The target is cytosine deaminase, an enzyme that converts cytosine to uracil. The binder, a 93-residue minibinder, lies along the strands near the target's N-terminus and reaches the loops and helices beside them.

Target sequence: MRRARFWAGGHNQRIQKSSPTLHAEIAALEGAGRQKADVYRTATLYTTLSPCSMCTGAILLYKIPRVVVGENVNFKGDEDLLRDRGVEVIIVDDQDCKDLMRRFIEERPEEWNEDIGEAA

Starting binder: QDEEATAEAALLQRASGGLYAAVAPPDPEEVPDYGVFIDLYDDSAVLTFRFPDGSEREVEVSYSRLPEALRLLDAWAESPEETAEEILRRFRQ

Predicted complex (target, then binder):
Amino acid sequence: MRRARFWAGGHNQRIQKSSPTLHAEIAALEGAGRQKADVYRTATLYTTLSPCSMCTGAILLYKIPRVVVGENVNFKGDEDLLRDRGVEVIIVDDQDCKDLMRRFIEERPEEWNEDIGEAA
Amino acid sequence: QDEEATAEAALLQRASGGLYAAVAPPDPEEVPDYGVFIDLYDDSAVLTFRFPDGSEREVEVSYSRLPEALRLLDAWAESPEETAEEILRRFRQ
């Protein structure tokens, strides 16, 4: 019947909000809101793409113990740092996630480079 | 690799249609006093809006329209009441 339950989520909103920091992970945390620390300390963060250094910092700050990543082929962030700090990182290696990112990078390379802090 | 987490991740990815992230509680029955909850069922999804006064409103969303609904939900952090009203108006039909 119910297959999953999530609090709040968010898309990457860099373009929509003209924001330098609203990667999907940050948007999800904003949507989950101001919570007591032990709420995050028992949570799992699901994300389409391997978390960059900015999002890794947020995961570590709130001591989120577990991260489930859709794919890390098109981009691999700080998974090693997360694991070194005791965070469980699961890579699903989901083909739909990989296809989504590949198409985005091919169609919008300037937006992608901006998202990861690169020049074109 | 946790098979349940893998299945949940695949479902969320399809539901969102984009670069997405979400937070999940360790126990699905433990939820905060207020916020928005995304429940994915076999045939559809339910968005539940819980407000600080204890009131709760919900709406069923088909999977075909769920990406649209989740895009609208992106505004929840800034404007929770307005976001809930817009989604309810558009999807309660």

All structures and binding effects described here are predictions, and none has been measured. Each trial changes the best design so far, called the template, and its changes are dropped unless it becomes the new template.

For the first variant, E8W/Q13F, we'd expect stronger binding than the starting design's. Both changes lie in the binder's first helix. W8 gives up glutamate's hydrogen bond to target Y46 and rests on target R3 and A4. F13 trades a hydrogen bond to target T48 for packing against target Y46, T47, T48, G70 and C97. Burying more nonpolar surface plausibly outweighs the lost bonds, and the pair becomes the template.

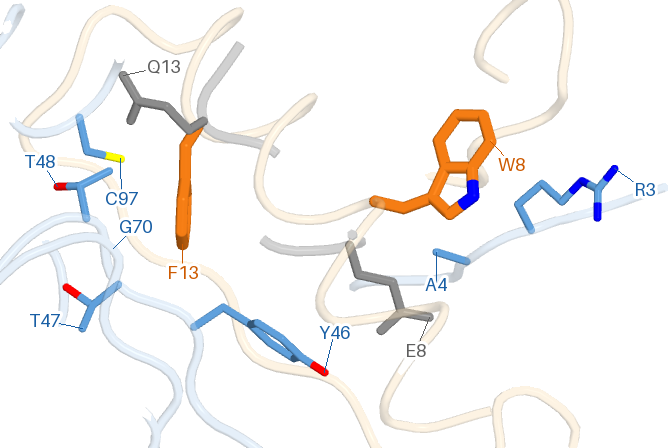
Q13F and E8W beside target R3, A4, Y46, T47, T48 and C97, with old side chains gray, new ones orange and target residues blue. Only one of the repeated predictions is pictured each time, with dashes for its possible hydrogen bonds; the text follows the consensus of the predictions, so the two can differ.

Next comes E29P/L70M, and predicted affinity is maintained. Proline removes a binder loop's salt bridge to target R2, while position 70, in the second helix, only grazes target H11 with either side chain. That salt bridge appears dispensable, but the template stays.

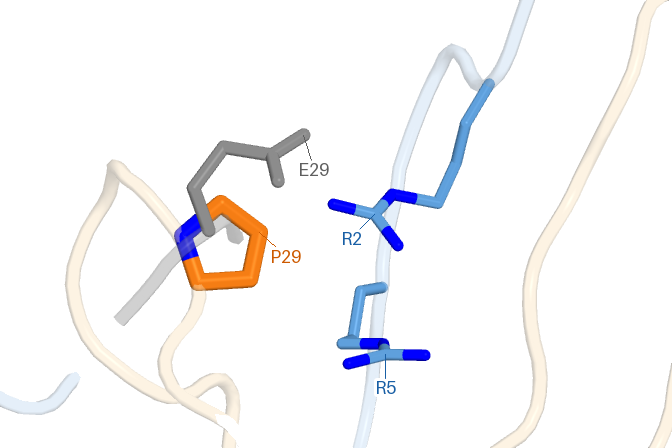
E29P with target R2 and R5.

W8Y/G18Y/A21Y sends predicted affinity sharply down. Y8 keeps tryptophan's contacts, and Y18, in a loop, hardly meets the target. In the binder's first strand, A21 fits against target A24, E25 and T47, whereas tyrosine loses E25 and reaches Y46 and T48. The ring may be too large here, though losing a flexible glycine could also matter.

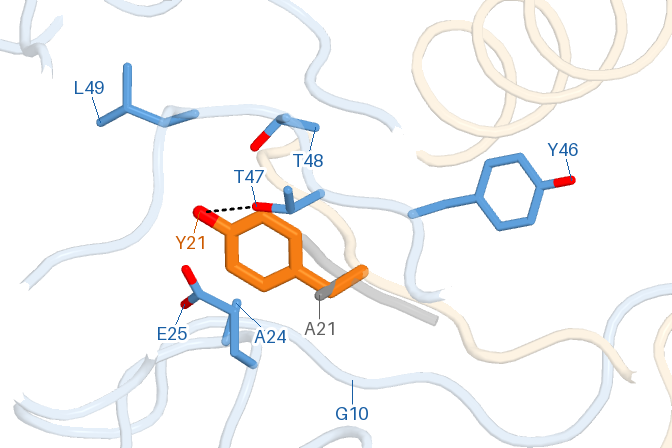
A21Y among target G10, A24, E25, Y46, T47 and T48.

For F13M/L19M/P32R, we'd expect binding to be weaker than the template's. M13 keeps most of phenylalanine's neighbors but loses target G70. M19, in the loop before the first strand, packs as leucine did but drops a hydrogen bond to target T48. R32 leaves target W7 and, despite new hydrogen bonds, puts a positive charge near target R34. Repulsion and the missing ring are both plausible costs.

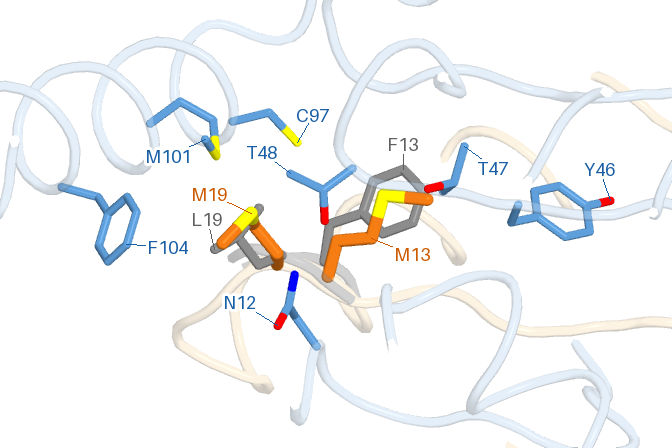
L19M and F13M with target N12, Y46, T48, C97, M101 and F104.

With A9R/L73V, predicted affinity worsens. A9, in the first helix, nestles against target F6 and Y46. Arginine gains a hydrogen bond to Y46 but loses F6, and position 73 stays marginal to the interface. A long, charged side chain probably suits this aromatic patch less than a methyl group does.

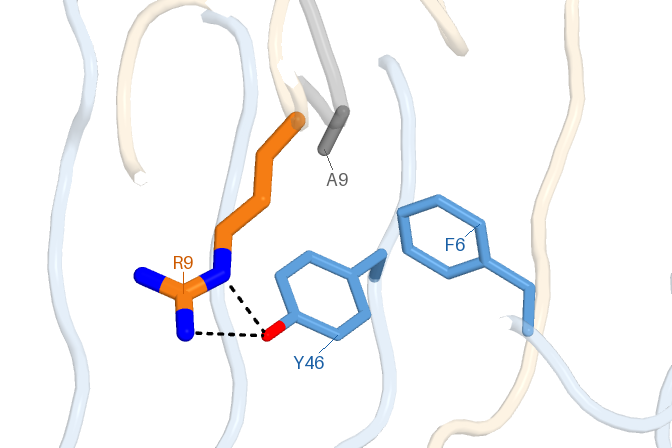
A9R beside target F6 and Y46.

V31D/I38N/D39Q moves predicted affinity down. D31 gains a loop salt bridge to target R5, but Q39, in the binder's second strand, gives up bridges to both target R2 and R5. N38 keeps its backbone bond to target F6 while replacing a strand-friendly hydrophobic side chain with a polar one. The new charge pair apparently cannot cover these losses.

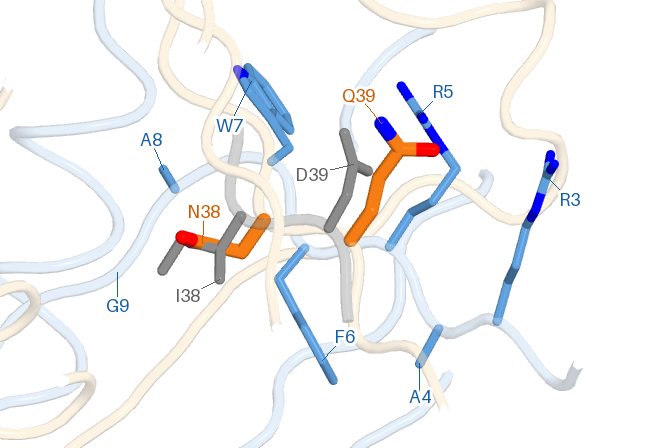
I38N and D39Q along target R3 through G9.

For Y20L/L40K, we'd expect much weaker binding than the template's. In the first strand, Y20 lies over target G9, G10 and H11 and hydrogen-bonds to the backbone there. Glycines leave backbone exposed, a natural seat for a flat ring with a hydroxyl, and leucine loses both that bond and the G9 contact. In the second strand, K40 loses leucine's packing on target F6 and a backbone bond to target R3. Either change could be costly.

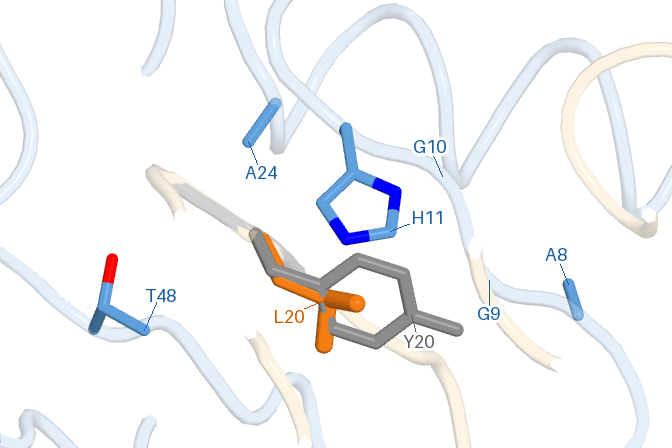
Y20L near target G9, G10, H11 and T48.

With A5L/P25Q/R71Y, predicted affinity improves. In the first helix, L5 packs against target A4, F6 and Y46, which alanine scarcely reached. Q25, ending the first strand, keeps proline's contact with target W7 and adds hydrogen bonds to target W7 and T42 and the backbone of V39 and A43. Y71 rests on target H11, as arginine did. Fuller packing and new polar bonds may share the credit, and all three changes enter the template.

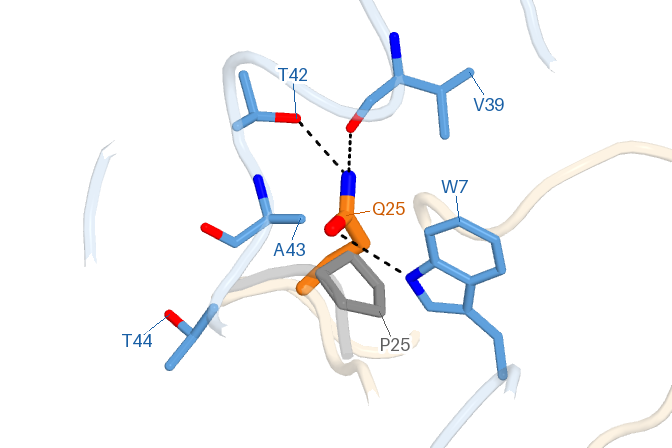
P25Q among target W7, V39, T42 and A43.

A22P/F37W takes predicted affinity far down. P22 still touches target F6 and keeps a backbone bond to target Y46, while W37, in the second strand, adds target R5 to its W7 contact. Binder Q25 and V31, however, lose interactions with that tryptophan. Proline lacks an amide hydrogen and may distort the first strand, or the larger ring at 37 may displace its neighbors.

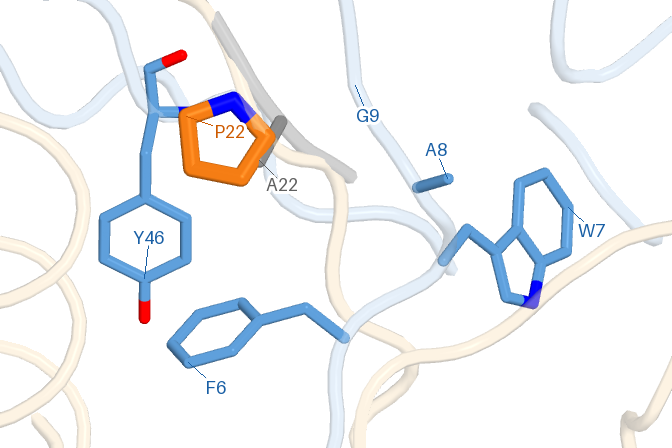
A22P with target F6, W7, A8, G9 and Y46.

For D39I/Y41N, we'd expect weaker binding than the template's. Isoleucine cannot keep aspartate's salt bridge to target R5, and N41, in the following loop, loses tyrosine's packing on target M1 and R2. This arginine-rich stretch seems to favor an acid, as the variant containing D39Q also suggests, though neither trial isolates the position.

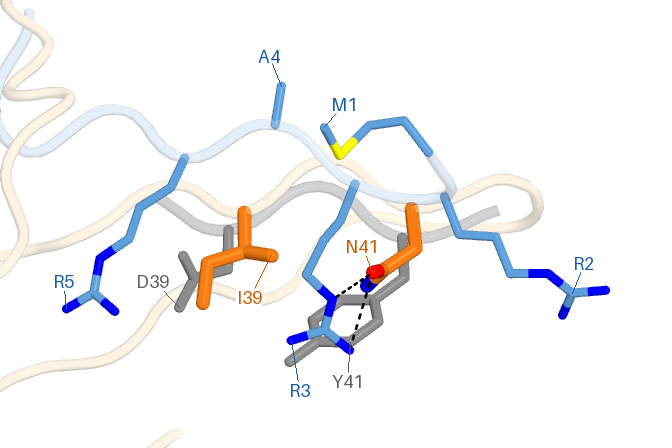
D39I and Y41N along target M1 through R5.

With Y20W/Y41L, predicted affinity worsens greatly. W20 still covers target G9, G10 and H11 but loses tyrosine's hydrogen bond to the G10 backbone. L41 keeps target R2 and loses M1. Both leucine and tryptophan at 20 now accompany large drops, hinting that the hydroxyl matters as well as the ring.

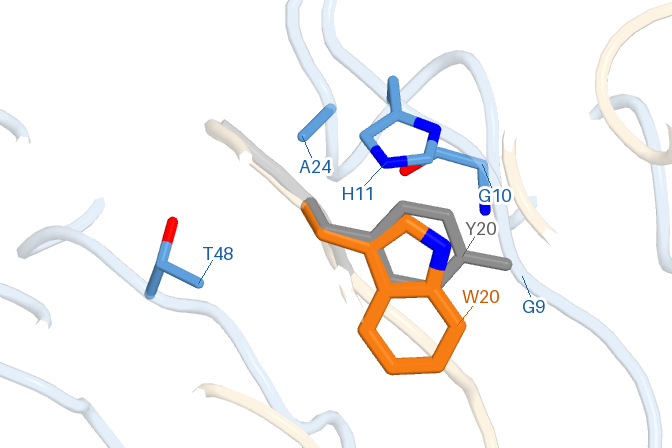
Y20W against target G9, G10, H11 and T48.

V23Y/L40Q shifts predicted affinity down. Y23 keeps the first strand's backbone bonds to target W7 and A8 and reaches further, to target A28, L29, L45 and I64. Q40, like lysine before it, loses the packing on target F6, and it also loses leucine's backbone bonds to target R3 and A4. Tyrosine's extra contacts may reflect crowding, or may simply fail to offset the missing leucine.

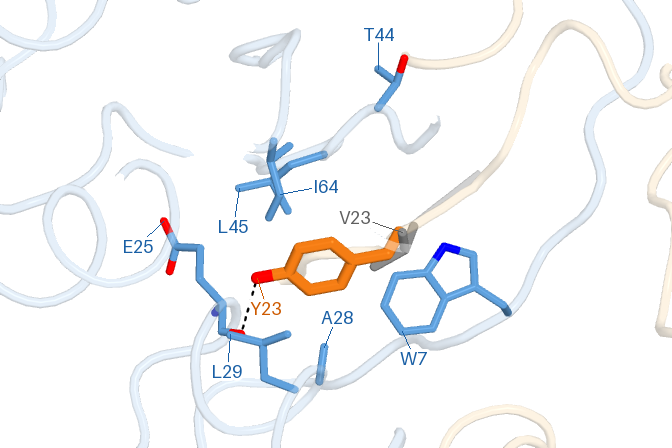
V23Y among target W7, E25, A28, L29, L45 and I64.

For A22S/L70Q/D74S, we'd expect binding to be far weaker than the template's. S22 adds a hydrogen bond to the backbone of target W7, and Q70 remains peripheral. In the second helix, D74 hydrogen-bonds to both the side chain and backbone of target H11, and the shorter serine does neither. Losing that anchor is a likely cost, as is placing a polar group beside target F6.

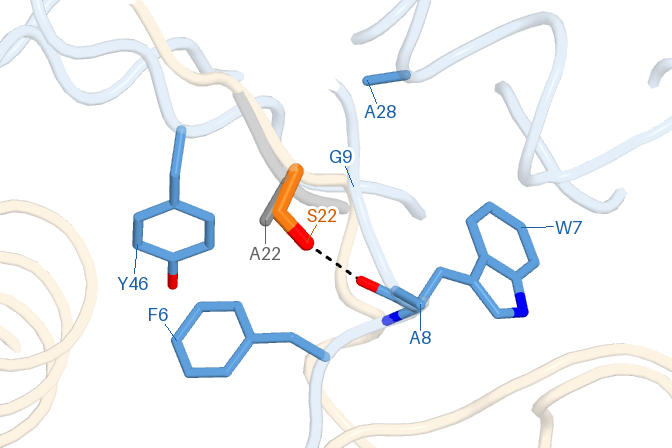
A22S near target F6, W7, A8 and Y46.

With A22D/I38V, predicted affinity worsens sharply. V38 preserves the backbone bond to target F6. D22 gains hydrogen bonds to the backbone of target A8 and G9, but brings a charge into a snug site with no salt-bridge partner. Position 22 is the likelier culprit: proline, serine and aspartate all accompany large drops, suggesting a need for a small, nonpolar residue with an ordinary backbone.

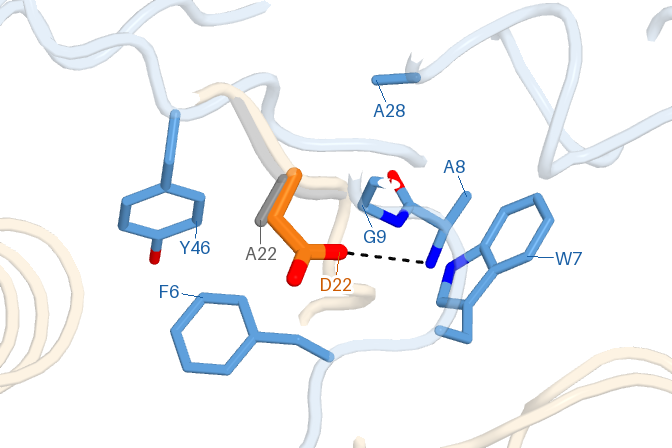
A22D beside target F6, A8, G9 and Y46.

R14H/L19Y leaves predicted affinity about level. H14 gives up the first helix's salt bridge to target D96, while Y19 adds hydrogen bonds to target N12 and D115 and packs on target W112. Gain and loss may cancel, or both may be small. The template is unchanged.

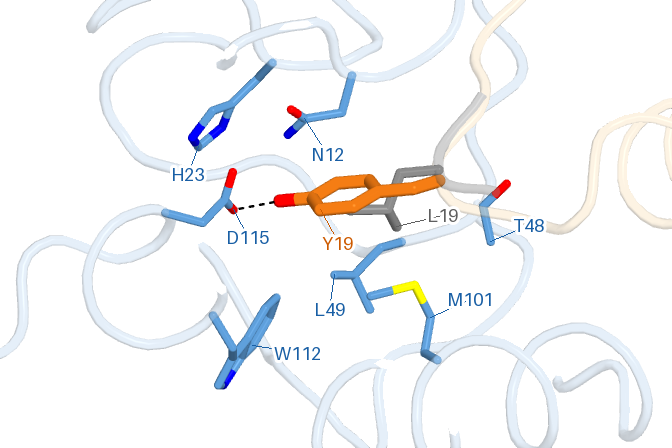
L19Y with target N12, T48, M101, W112 and D115.

For G17H/L19M, we'd expect stronger binding than the template's. Loop position 17 only brushes target L100, before and after. M19 keeps its contacts with target N12 and M101, leaves T48 and L49, and reaches F104. Flexible methionine may suit this hydrophobic patch, but L19M also appears in the F13M/L19M/P32R variant, predicted to bind more weakly, so the contacts do not settle the cause. Both changes are kept.

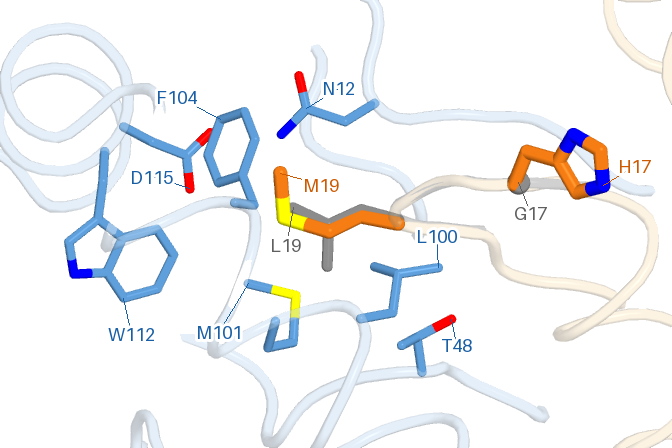
L19M and G17H near target N12, L100, M101 and F104.

This last template is the best design overall. It carries A5L/E8W/Q13F/G17H/L19M/P25Q/R71Y, has a confidently modelled interface, and is predicted to bind far better than the starting design.

Final binder: QDEELTAWAALLFRASHGMYAAVAQPDPEEVPDYGVFIDLYDDSAVLTFRFPDGSEREVEVSYSRLPEALYLLDAWAESPEETAEEILRRFRQ

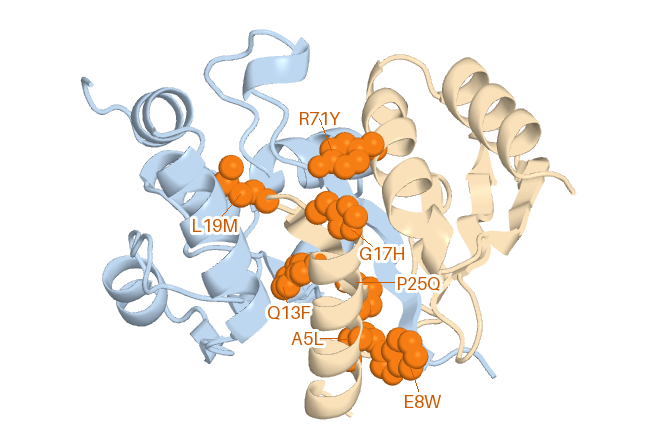
The final complex, with the target pale blue, the binder pale orange and side chains that differ from the start shown as orange spheres.

The predictions favor a binder whose two strands, around positions 20–24 and 38–40, pair backbone to backbone with the target. Since every trial combines changes, the side-chain preferences are inferences. Along these strands they point to tyrosine at 20 over the target's glycines, alanine at 21 and 22, aspartate at 39 for target R5, and leucine at 40 against target F6. Glutamine at 25 and aspartate at 74 supply hydrogen bonds near target W7 and H11. The first helix does best with a nonpolar face of L5, W8, A9 and F13, while position 19 accommodates several large, mostly hydrophobic side chains.

The same predictions argue against bulk at 21, proline or polar groups at 22, polar replacements at 40, arginine at 9 or near target R34, and giving up the hydrogen bonds of binder Y20 or D74.